# Designing a minibinder for a viral deaminase

The target is a CMP/dCMP-type deaminase domain-containing protein from an unclassified Caudoviricetes virus; the sequence may represent just one domain.

Target sequence: MEKNNNRISRETLYMEVAKLMTGRSTCLRKAVGCVLVRDNRIVATSYNGVPSGVEHCKTCLGPGCDIVIHAEAGLISYCAKHGISTEGTTMYVTLSPCESCANLIINAGIKKVVYLEKYRLSGGIAKLICNDVEVEQYE

Starting minibinder: GIFSEKDFKELLKRAKNGKIYEVFEEIMDIMDKMGFKIQKMKDSEKKKEAKKELQEIMDIHRKLERELLQ

Backbone model:
Amino acid sequence: MEKNNNRISRETLYMEVAKLMTGRSTCLRKAVGCVLVRDNRIVATSYNGVPSGVEHCKTCLGPGCDIVIHAEAGLISYCAKHGISTEGTTMYVTLSPCESCANLIINAGIKKVVYLEKYRLSGGIAKLICNDVEVEQYE
Amino acid sequence: GIFSEKDFKELLKRAKNGKIYEVFEEIMDIMDKMGFKIQKMKDSEKKKEAKKELQEIMDIHRKLERELLQ
């Protein structure tokens, strides 16, 4: 009988789920996935995309696009819609947050953000840390 | 201090000479490195002071954005 030697860490599990969520992104420019964790359980997932019921993009508008909702913002708004508390949680996201999403994360009471890749023009990391949100780059 | 008026004018000059994205990238890299150092600090008074310094750099970035991107 073969023993189970393939148990992955919780952190690996959460980031792999966030990466899988990128496959549902409706953004033509950059796919981003996100998960929210409370008490070692995933309580919400998201990806960046157009709002529900909006026609998917056929061409990319580029930087400054106001059609696509960022994965972080979509996750927080989903939690608000469905009565899921974000207080005291950890967010796993495939791309480091911008300043706008960092503001939402801070006000949502999220306590830690783990990101996979750093986006070179995102200003969210410093803002999160200045406001006592722990930040870590996933190795 | 962190950044003098001379430092700000030099960054502004480089950005106006077609290096705007490079300047923003450099500032954001500095901000991120400072942030991670601050996060590891254990002394609450030193940490508070370092956050003040980081906020000053974040303010310089915002000032450059207003001057350059309108």

The site centres on a target helix bearing Ile125, Ala126, Ile129 and Cys130. Around it lie a loop with Lys118, Arg120 and Leu121, another with Asp132, and strand residues Tyr115, Glu134 and Val135. The 70-residue binder meets this surface with its second and third helices; every residue numbered above 70 belongs to the target. All structures and binding effects here come from computation rather than experiment.

## Variant 1: Gly35Ala and His61Arg

Gly35, on binder helix 2, only grazes target Ile129, and His61, on helix 3, has no stable partner. What do Gly35Ala and His61Arg do?

Result: Predicted affinity increases, and both substitutions are carried forward. Ala35 rests against target Ala126 and Ile129, while Arg61 forms a salt bridge with Glu99. The methyl group probably fills a small gap and steadies the helix, and arginine brings reach and positive charge, but their contributions cannot be separated.

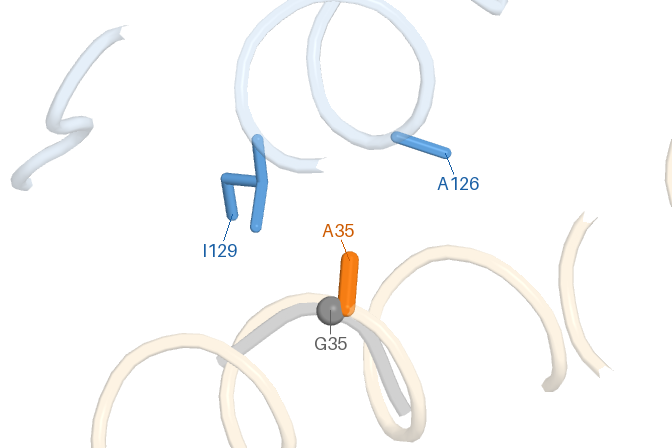
Gly35Ala beside target Ala126 and Ile129, with the old residue in gray, the new in orange and the target's in blue. The close-ups each come from a single predicted structure, whose polar contacts are dashed; some don't hold up in repeat predictions, and the text doesn't count them.

## Variant 2: Phe36Leu and Arg62Ser

Binder Phe36 lies against target Tyr115, Ile125, Ile129 and Val135. Arg62 pairs with Glu99 but sits near the similarly charged Lys127. How does the design respond to Phe36Leu with Arg62Ser?

Result: Predicted affinity decreases, so variant 1 remains the best design so far. Leu36 retains only Ile125 and Ile129, and Ser62 makes no lasting contact. Although binder Asp32 gains hydrogen bonds, leucine may be too small to span this hydrophobic patch. The lost salt bridge could also matter.

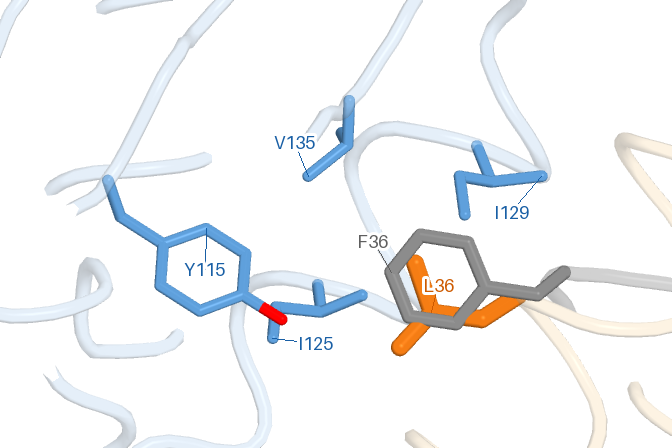
Phe36Leu with target Tyr115, Ile125, Ile129 and Val135.

## Variant 3: Met28Ile and Ile57Val

Met28, on helix 2, touches target Leu121 and Ser122, while Ile57, on helix 3, has no regular target contact. Do the conservative substitutions Met28Ile and Ile57Val matter?

Result: The pair increases predicted affinity and joins the earlier two substitutions in the best design so far. Ile28 keeps the same partners, and Val57 still has none. Binder Glu25 gains contact with Leu121, while Arg62 loses its bridge to Glu99. The less flexible isoleucine may suit the target loop, though the contacts offer no clear explanation.

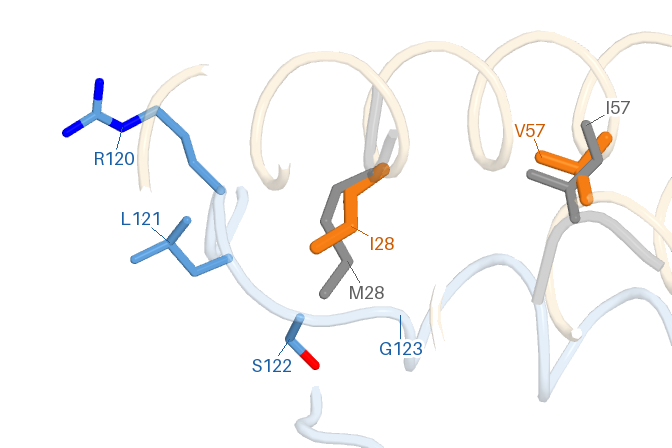
Met28Ile and Ile57Val, shown with target Arg120, Leu121, Ser122 and Gly123.

## Variant 4: Tyr21Glu and Arg62Tyr

Tyr21, early in helix 2, leans on target Leu121, and Arg62 now lacks a steady partner. What follows from Tyr21Glu and Arg62Tyr?

Result: Predicted affinity is essentially unchanged, and neither is kept. Glu21 still touches Leu121 and adds a salt bridge to Arg120, while Tyr62 stays unengaged. Binder Glu25 loses Leu121 and Met58 loses Ala126, which may offset the new bridge.

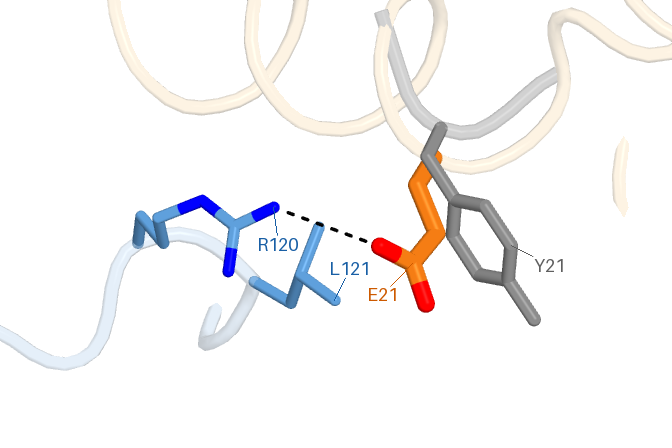
Tyr21Glu near target Arg120 and Leu121.

## Variant 5: Met31Glu and Lys33Arg

On helix 2, Met31 covers target Ala126, whereas Lys33 has no consistent contact. What happens with Met31Glu and Lys33Arg?

Result: There is little change in predicted affinity, so variant 3 stands. Glu31 only brushes Ala126, Arg33 finds no partner, and binder Arg62 regains its bridge to Glu99. The methionine contact seems either minor or compensated.

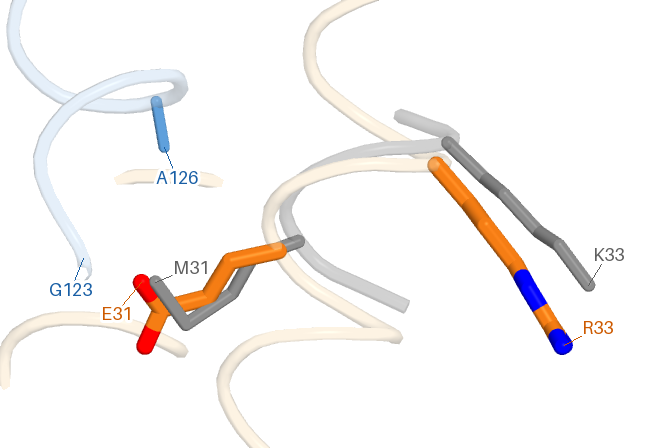
Met31Glu and Lys33Arg, shown with target Gly123 and Ala126.

## Variant 6: Lys19Glu and Lys33Arg

Neither Lys19 nor Lys33 on helix 2 holds on to the target. Does the charge reversal Lys19Glu, together with Lys33Arg, make a difference?

Result: Predicted affinity holds level, and the pair is set aside. Both new side chains remain unengaged, which probably explains the tolerance. Binder Arg62 again pairs with Glu99, without evident benefit.

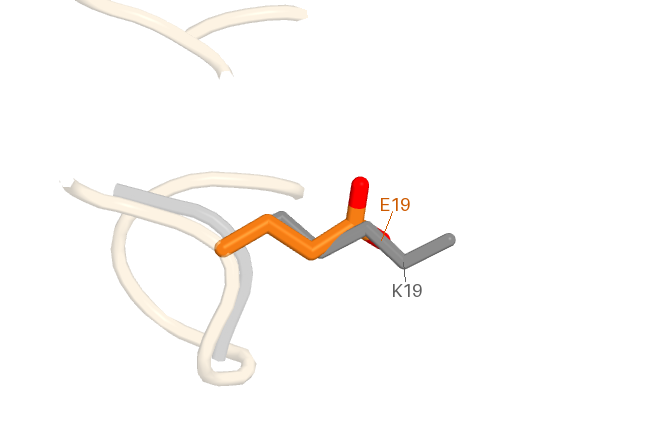
Lys19Glu, with no target residue close enough to draw.

## Variant 7: Tyr21Thr and Asp29Gln

Binder Tyr21 contacts target Leu121, and Asp29 forms a salt bridge with Lys118. What is the effect of Tyr21Thr with Asp29Gln?

Result: Predicted affinity stays about the same, and neither is adopted. Thr21 scarcely reaches Leu121, and neutral Gln29 only skims Lys118. Both original interactions appear dispensable, perhaps because water competes well for charged groups along this loop and the ring buries little surface.

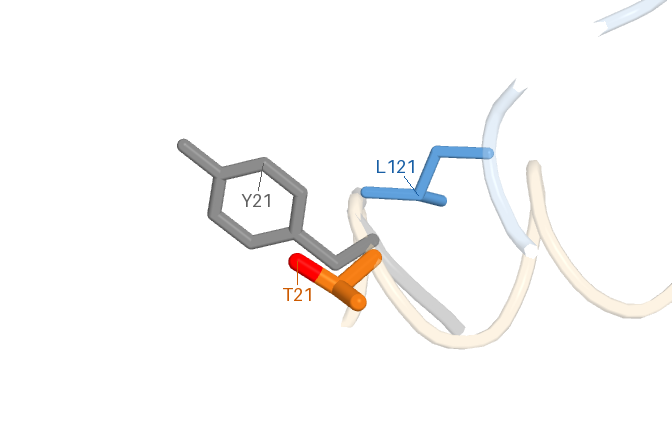
Tyr21Thr beside target Leu121.

## Variant 8: Glu25Ala and Ala35Ile

Binder Glu25 touches target Leu121, and Ala35 sits against Ala126 and Ile129. How do Glu25Ala and Ala35Ile fare, one shrinking a side chain and the other enlarging one?

Result: Predicted affinity decreases sharply, and both are discarded. Ile35 adds contact with Ile125, but the binder shifts. It gains some contacts elsewhere, while Tyr21, Ala25 and Ile28 all lack their positions' former contact with Leu121. A bulky, branched residue at 35 plausibly wedges the helices apart, though its effect is not isolated.

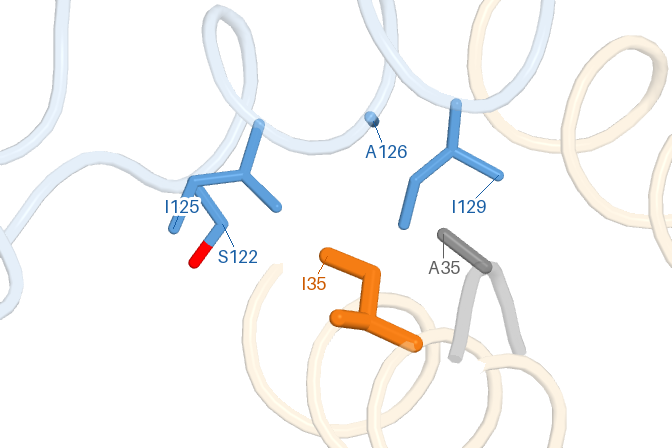
Ala35Ile with target Ser122, Ile125, Ala126 and Ile129.

## Variant 9: Asp32Leu and Lys51Leu

Asp32, on helix 2, bridges to target Lys118 and lies against it and Ile125. Lys51, on helix 3, touches Cys130 and bridges to Asp132. What if both become hydrophobic, through Asp32Leu and Lys51Leu?

Result: A large decrease in predicted affinity rules the pair out. The leucines preserve the packing at these positions but cannot form salt bridges, and binder Glu25 and Leu54 lose contacts too. At least one of these charge pairs is probably important.

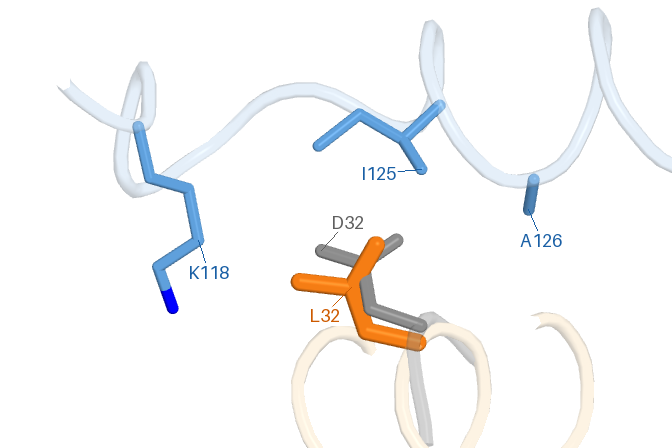
Asp32Leu with target Lys118, Ile125 and Ala126.

## Variant 10: Phe36Ser and Lys51Arg

Binder Phe36 spans the hydrophobic patch between the target's helix and strands, and Lys51 meets Cys130 and Asp132. Where do Phe36Ser and Lys51Arg lead?

Result: Predicted affinity decreases greatly, leaving variant 3 in place. Ser36 loses hold of the patch, while Arg51 keeps the Asp132 bridge but leaves Cys130. Removing the aromatic ring is the likelier cause, consistent with variant 2, although arginine may contribute.

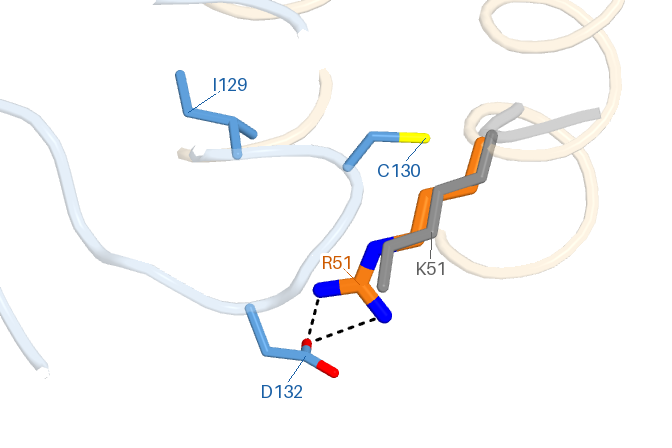
Lys51Arg with target Ile129, Cys130 and Asp132.

## Variant 11: Gln39Ile and Lys51His

Gln39, on helix 2, touches target Ile129 and Glu134 and hydrogen-bonds to the backbone of Val135. Lys51 pairs with Asp132 beside Cys130. What comes of Gln39Ile and Lys51His?

Result: This variant is dropped, as predicted affinity decreases steeply. The binder changes position, with Ile39 against Tyr115, Ile125, Ile129 and Val135, and His51 hydrogen-bonded to the Ile129 backbone. The Val135 hydrogen bond, the Asp132 bridge and some loop contacts disappear. Those polar links may align the binder in a way that extra hydrophobic contact cannot.

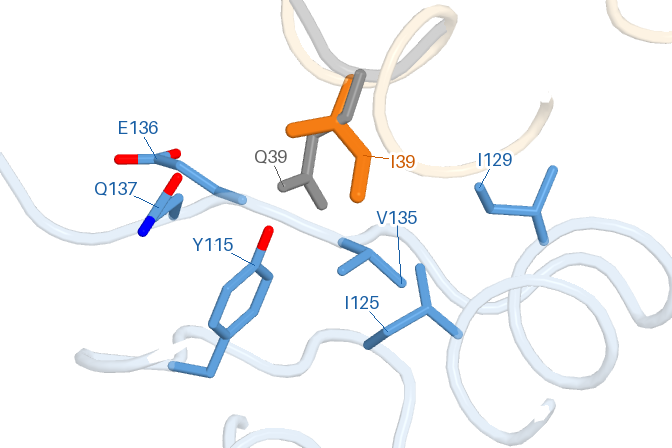
Gln39Ile, with the old binder overlaid on the new pose, near target Tyr115, Ile125, Ile129 and Val135.

## Variant 12: Ile28Asp and Asp29Trp

Binder Ile28 rests on target Leu121 and Ser122, and its neighbour Asp29 pairs with Lys118. How are Ile28Asp and Asp29Trp received?

Result: Predicted affinity decreases by a wide margin, and neither is retained. Asp28 only grazes the loop, Trp29 has no stable partner, and Arg62 replaces Arg61 in the bridge to target Glu99. Since variant 7 tolerates losing the Asp29 bridge, placing a charge beside hydrophobic Leu121 is the stronger suspect, though tryptophan's bulk may also cost something.

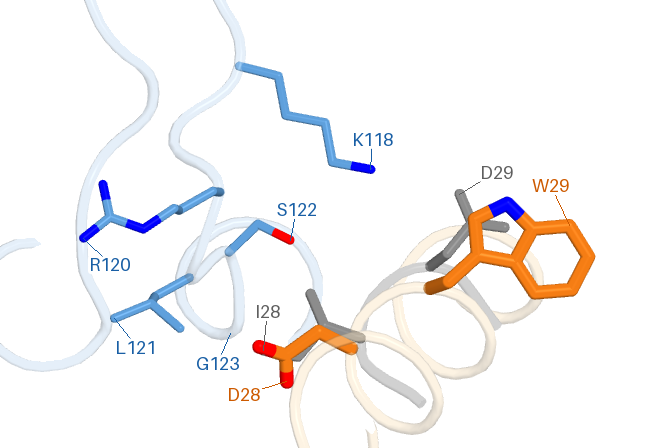
Ile28Asp and Asp29Trp with target Lys118, Arg120, Leu121, Ser122 and Gly123.

## Variant 13: Asp29Tyr and Met58Leu

Binder Asp29 bridges to target Lys118, and Met58, on helix 3, lies across Ala126 and Lys127. What do Asp29Tyr and Met58Leu bring?

Result: Predicted affinity decreases, and the best design so far is unchanged. Tyr29 makes no lasting contact, and Leu58 merely brushes Glu99 and Gly123. Methionine's longer, flexible chain may reach a surface that leucine cannot, but the tyrosine could share responsibility.

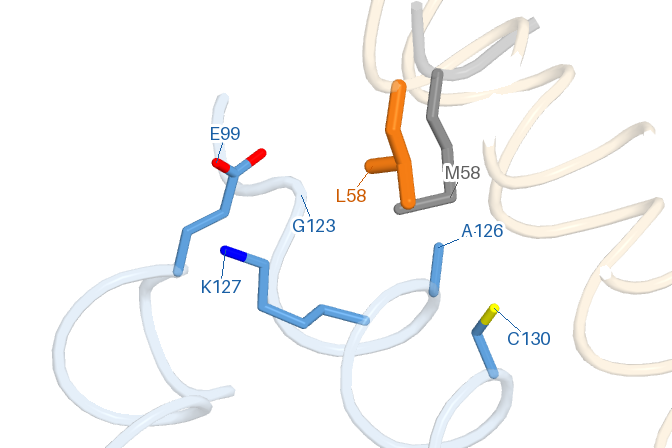
Met58Leu with target Glu99, Gly123, Ala126, Lys127 and Cys130.

## Variant 14: Gln39Met and Lys51Arg

Binder Gln39 hydrogen-bonds to the target's Val135 backbone, and Lys51 engages Cys130 and Asp132. How do Gln39Met, similar in size, and Lys51Arg, equal in charge, compare?

Result: They decrease predicted affinity substantially and are left behind. Met39 contacts Tyr115, Ile129, Val135 and Glu136 without the hydrogen bond, and Arg51 lies on Ile129 without the salt bridge. As in variant 11, nonpolar contact seems a poor replacement for these polar links.

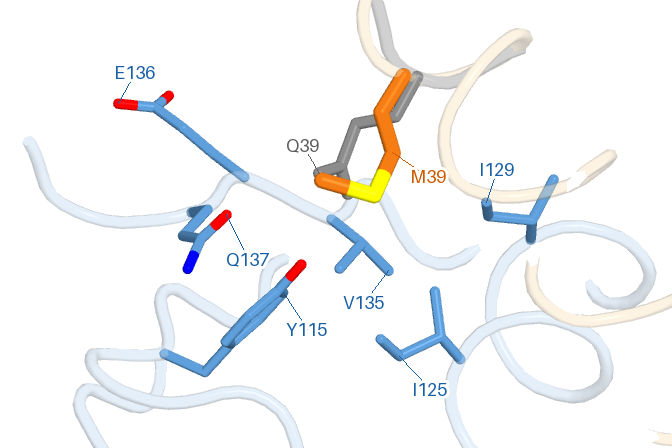
Gln39Met, with the old binder overlaid on the new pose, near target Tyr115, Ile129, Val135 and Glu136.

## Variant 15: Glu25Val and Asp29Glu

Facing the target loop, binder Glu25 touches Leu121 and Asp29 pairs with Lys118. Do Glu25Val and Asp29Glu tip the balance?

Result: Predicted affinity hardly moves, and variant 3 stays. Val25 makes only glancing contact with Arg120 and Leu121, as does Glu29 with Lys118 and Arg120. The original contacts at both positions appear to contribute little.

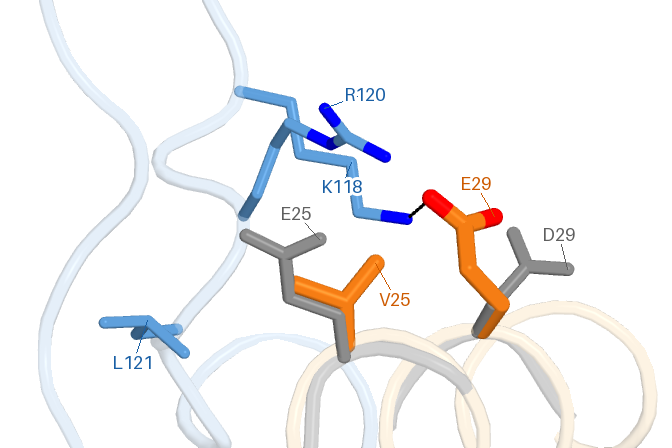
Glu25Val and Asp29Glu with target Lys118, Arg120 and Leu121.

## Variant 16: Glu25Gly and Gln39Phe

Binder Glu25 leans on target Leu121, while Gln39 meets Ile129, Glu134 and the Val135 backbone. What happens under Glu25Gly and Gln39Phe?

Result: Predicted affinity decreases heavily, and the pair is rejected. The binder cannot be placed reliably, so there are no contacts to interpret. On chemical grounds, glycine may loosen helix 2, and phenylalanine cannot supply glutamine's hydrogen bond.

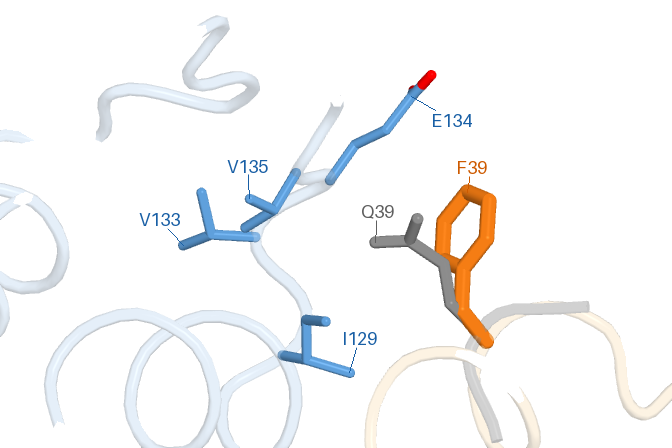
Gln39Phe with target Ile129, Val133, Glu134 and Val135.

## Variant 17: Asp32Trp and Gln39Ile

Binder Asp32 touches target Ile125 and bridges to Lys118, and Gln39 bonds to the Val135 backbone. What do Asp32Trp and Gln39Ile yield?

Result: The decrease in predicted affinity is large, and neither is kept. Trp32 contacts Ser96, Lys118 and Ile125 and hydrogen-bonds to the backbone at Arg120 and Ser122, while Ile39 touches Ile129 and Val135. These gains apparently fail to repay the loss of the salt bridge, the Val135 hydrogen bond and loop contacts from binder Tyr21, Glu25 and Ile28.

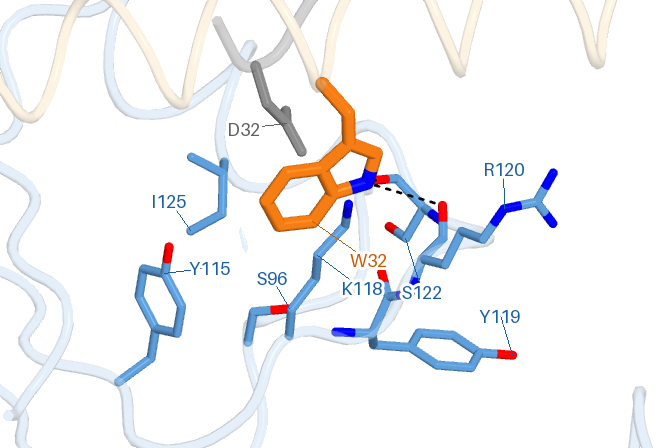
Asp32Trp among target residues including Ser96, Lys118, Arg120, Ser122 and Ile125.

## The final design and what the target wants

Variant 3 is the best overall, carrying Met28Ile, Gly35Ala, Ile57Val and His61Arg. Its predicted affinity exceeds that of the starting design, and its interface is modelled with confidence.

Final sequence: GIFSEKDFKELLKRAKNGKIYEVFEEIIDIMDKMAFKIQKMKDSEKKKEAKKELQEVMDIRRKLERELLQ

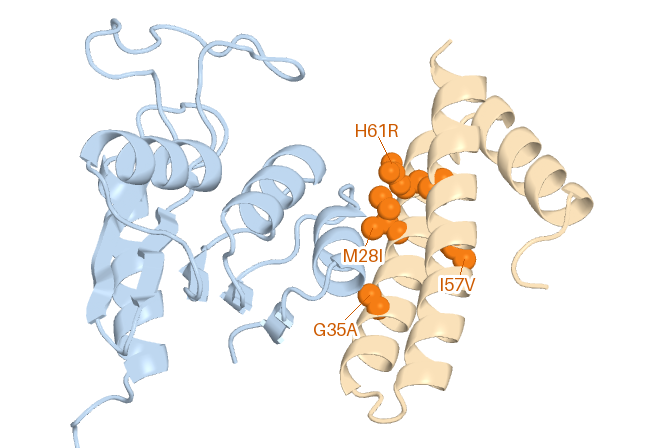
The final complex, with the target in pale blue, the binder in pale orange and side chains that differ from the start as orange spheres.

Because substitutions come in pairs, preferences at single positions are inferences. The predictions favor a closely fitted hydrophobic centre on the binder: an aromatic Phe36 across target Tyr115, Ile125, Ile129 and Val135, a small Ala35 against the target helix, Ile28 on Leu121, and a flexible Met58 over Ala126 and Lys127. Binder Leu54 also sits here but is untested.

Around that centre, they favor specific polar partners: an acidic Asp32 for target Lys118, the Gln39 amide for the Val135 backbone, Lys51 for Asp132, and possibly Arg61 for Glu99. Binder positions 19, 21, 25, 29, 31, 33 and 62 each tolerate at least one substitution. The predictions argue against bulk at 35, a smaller residue at 36, a negative charge at 28, and trading the polar links at 32, 39 and 51 for hydrophobic contact.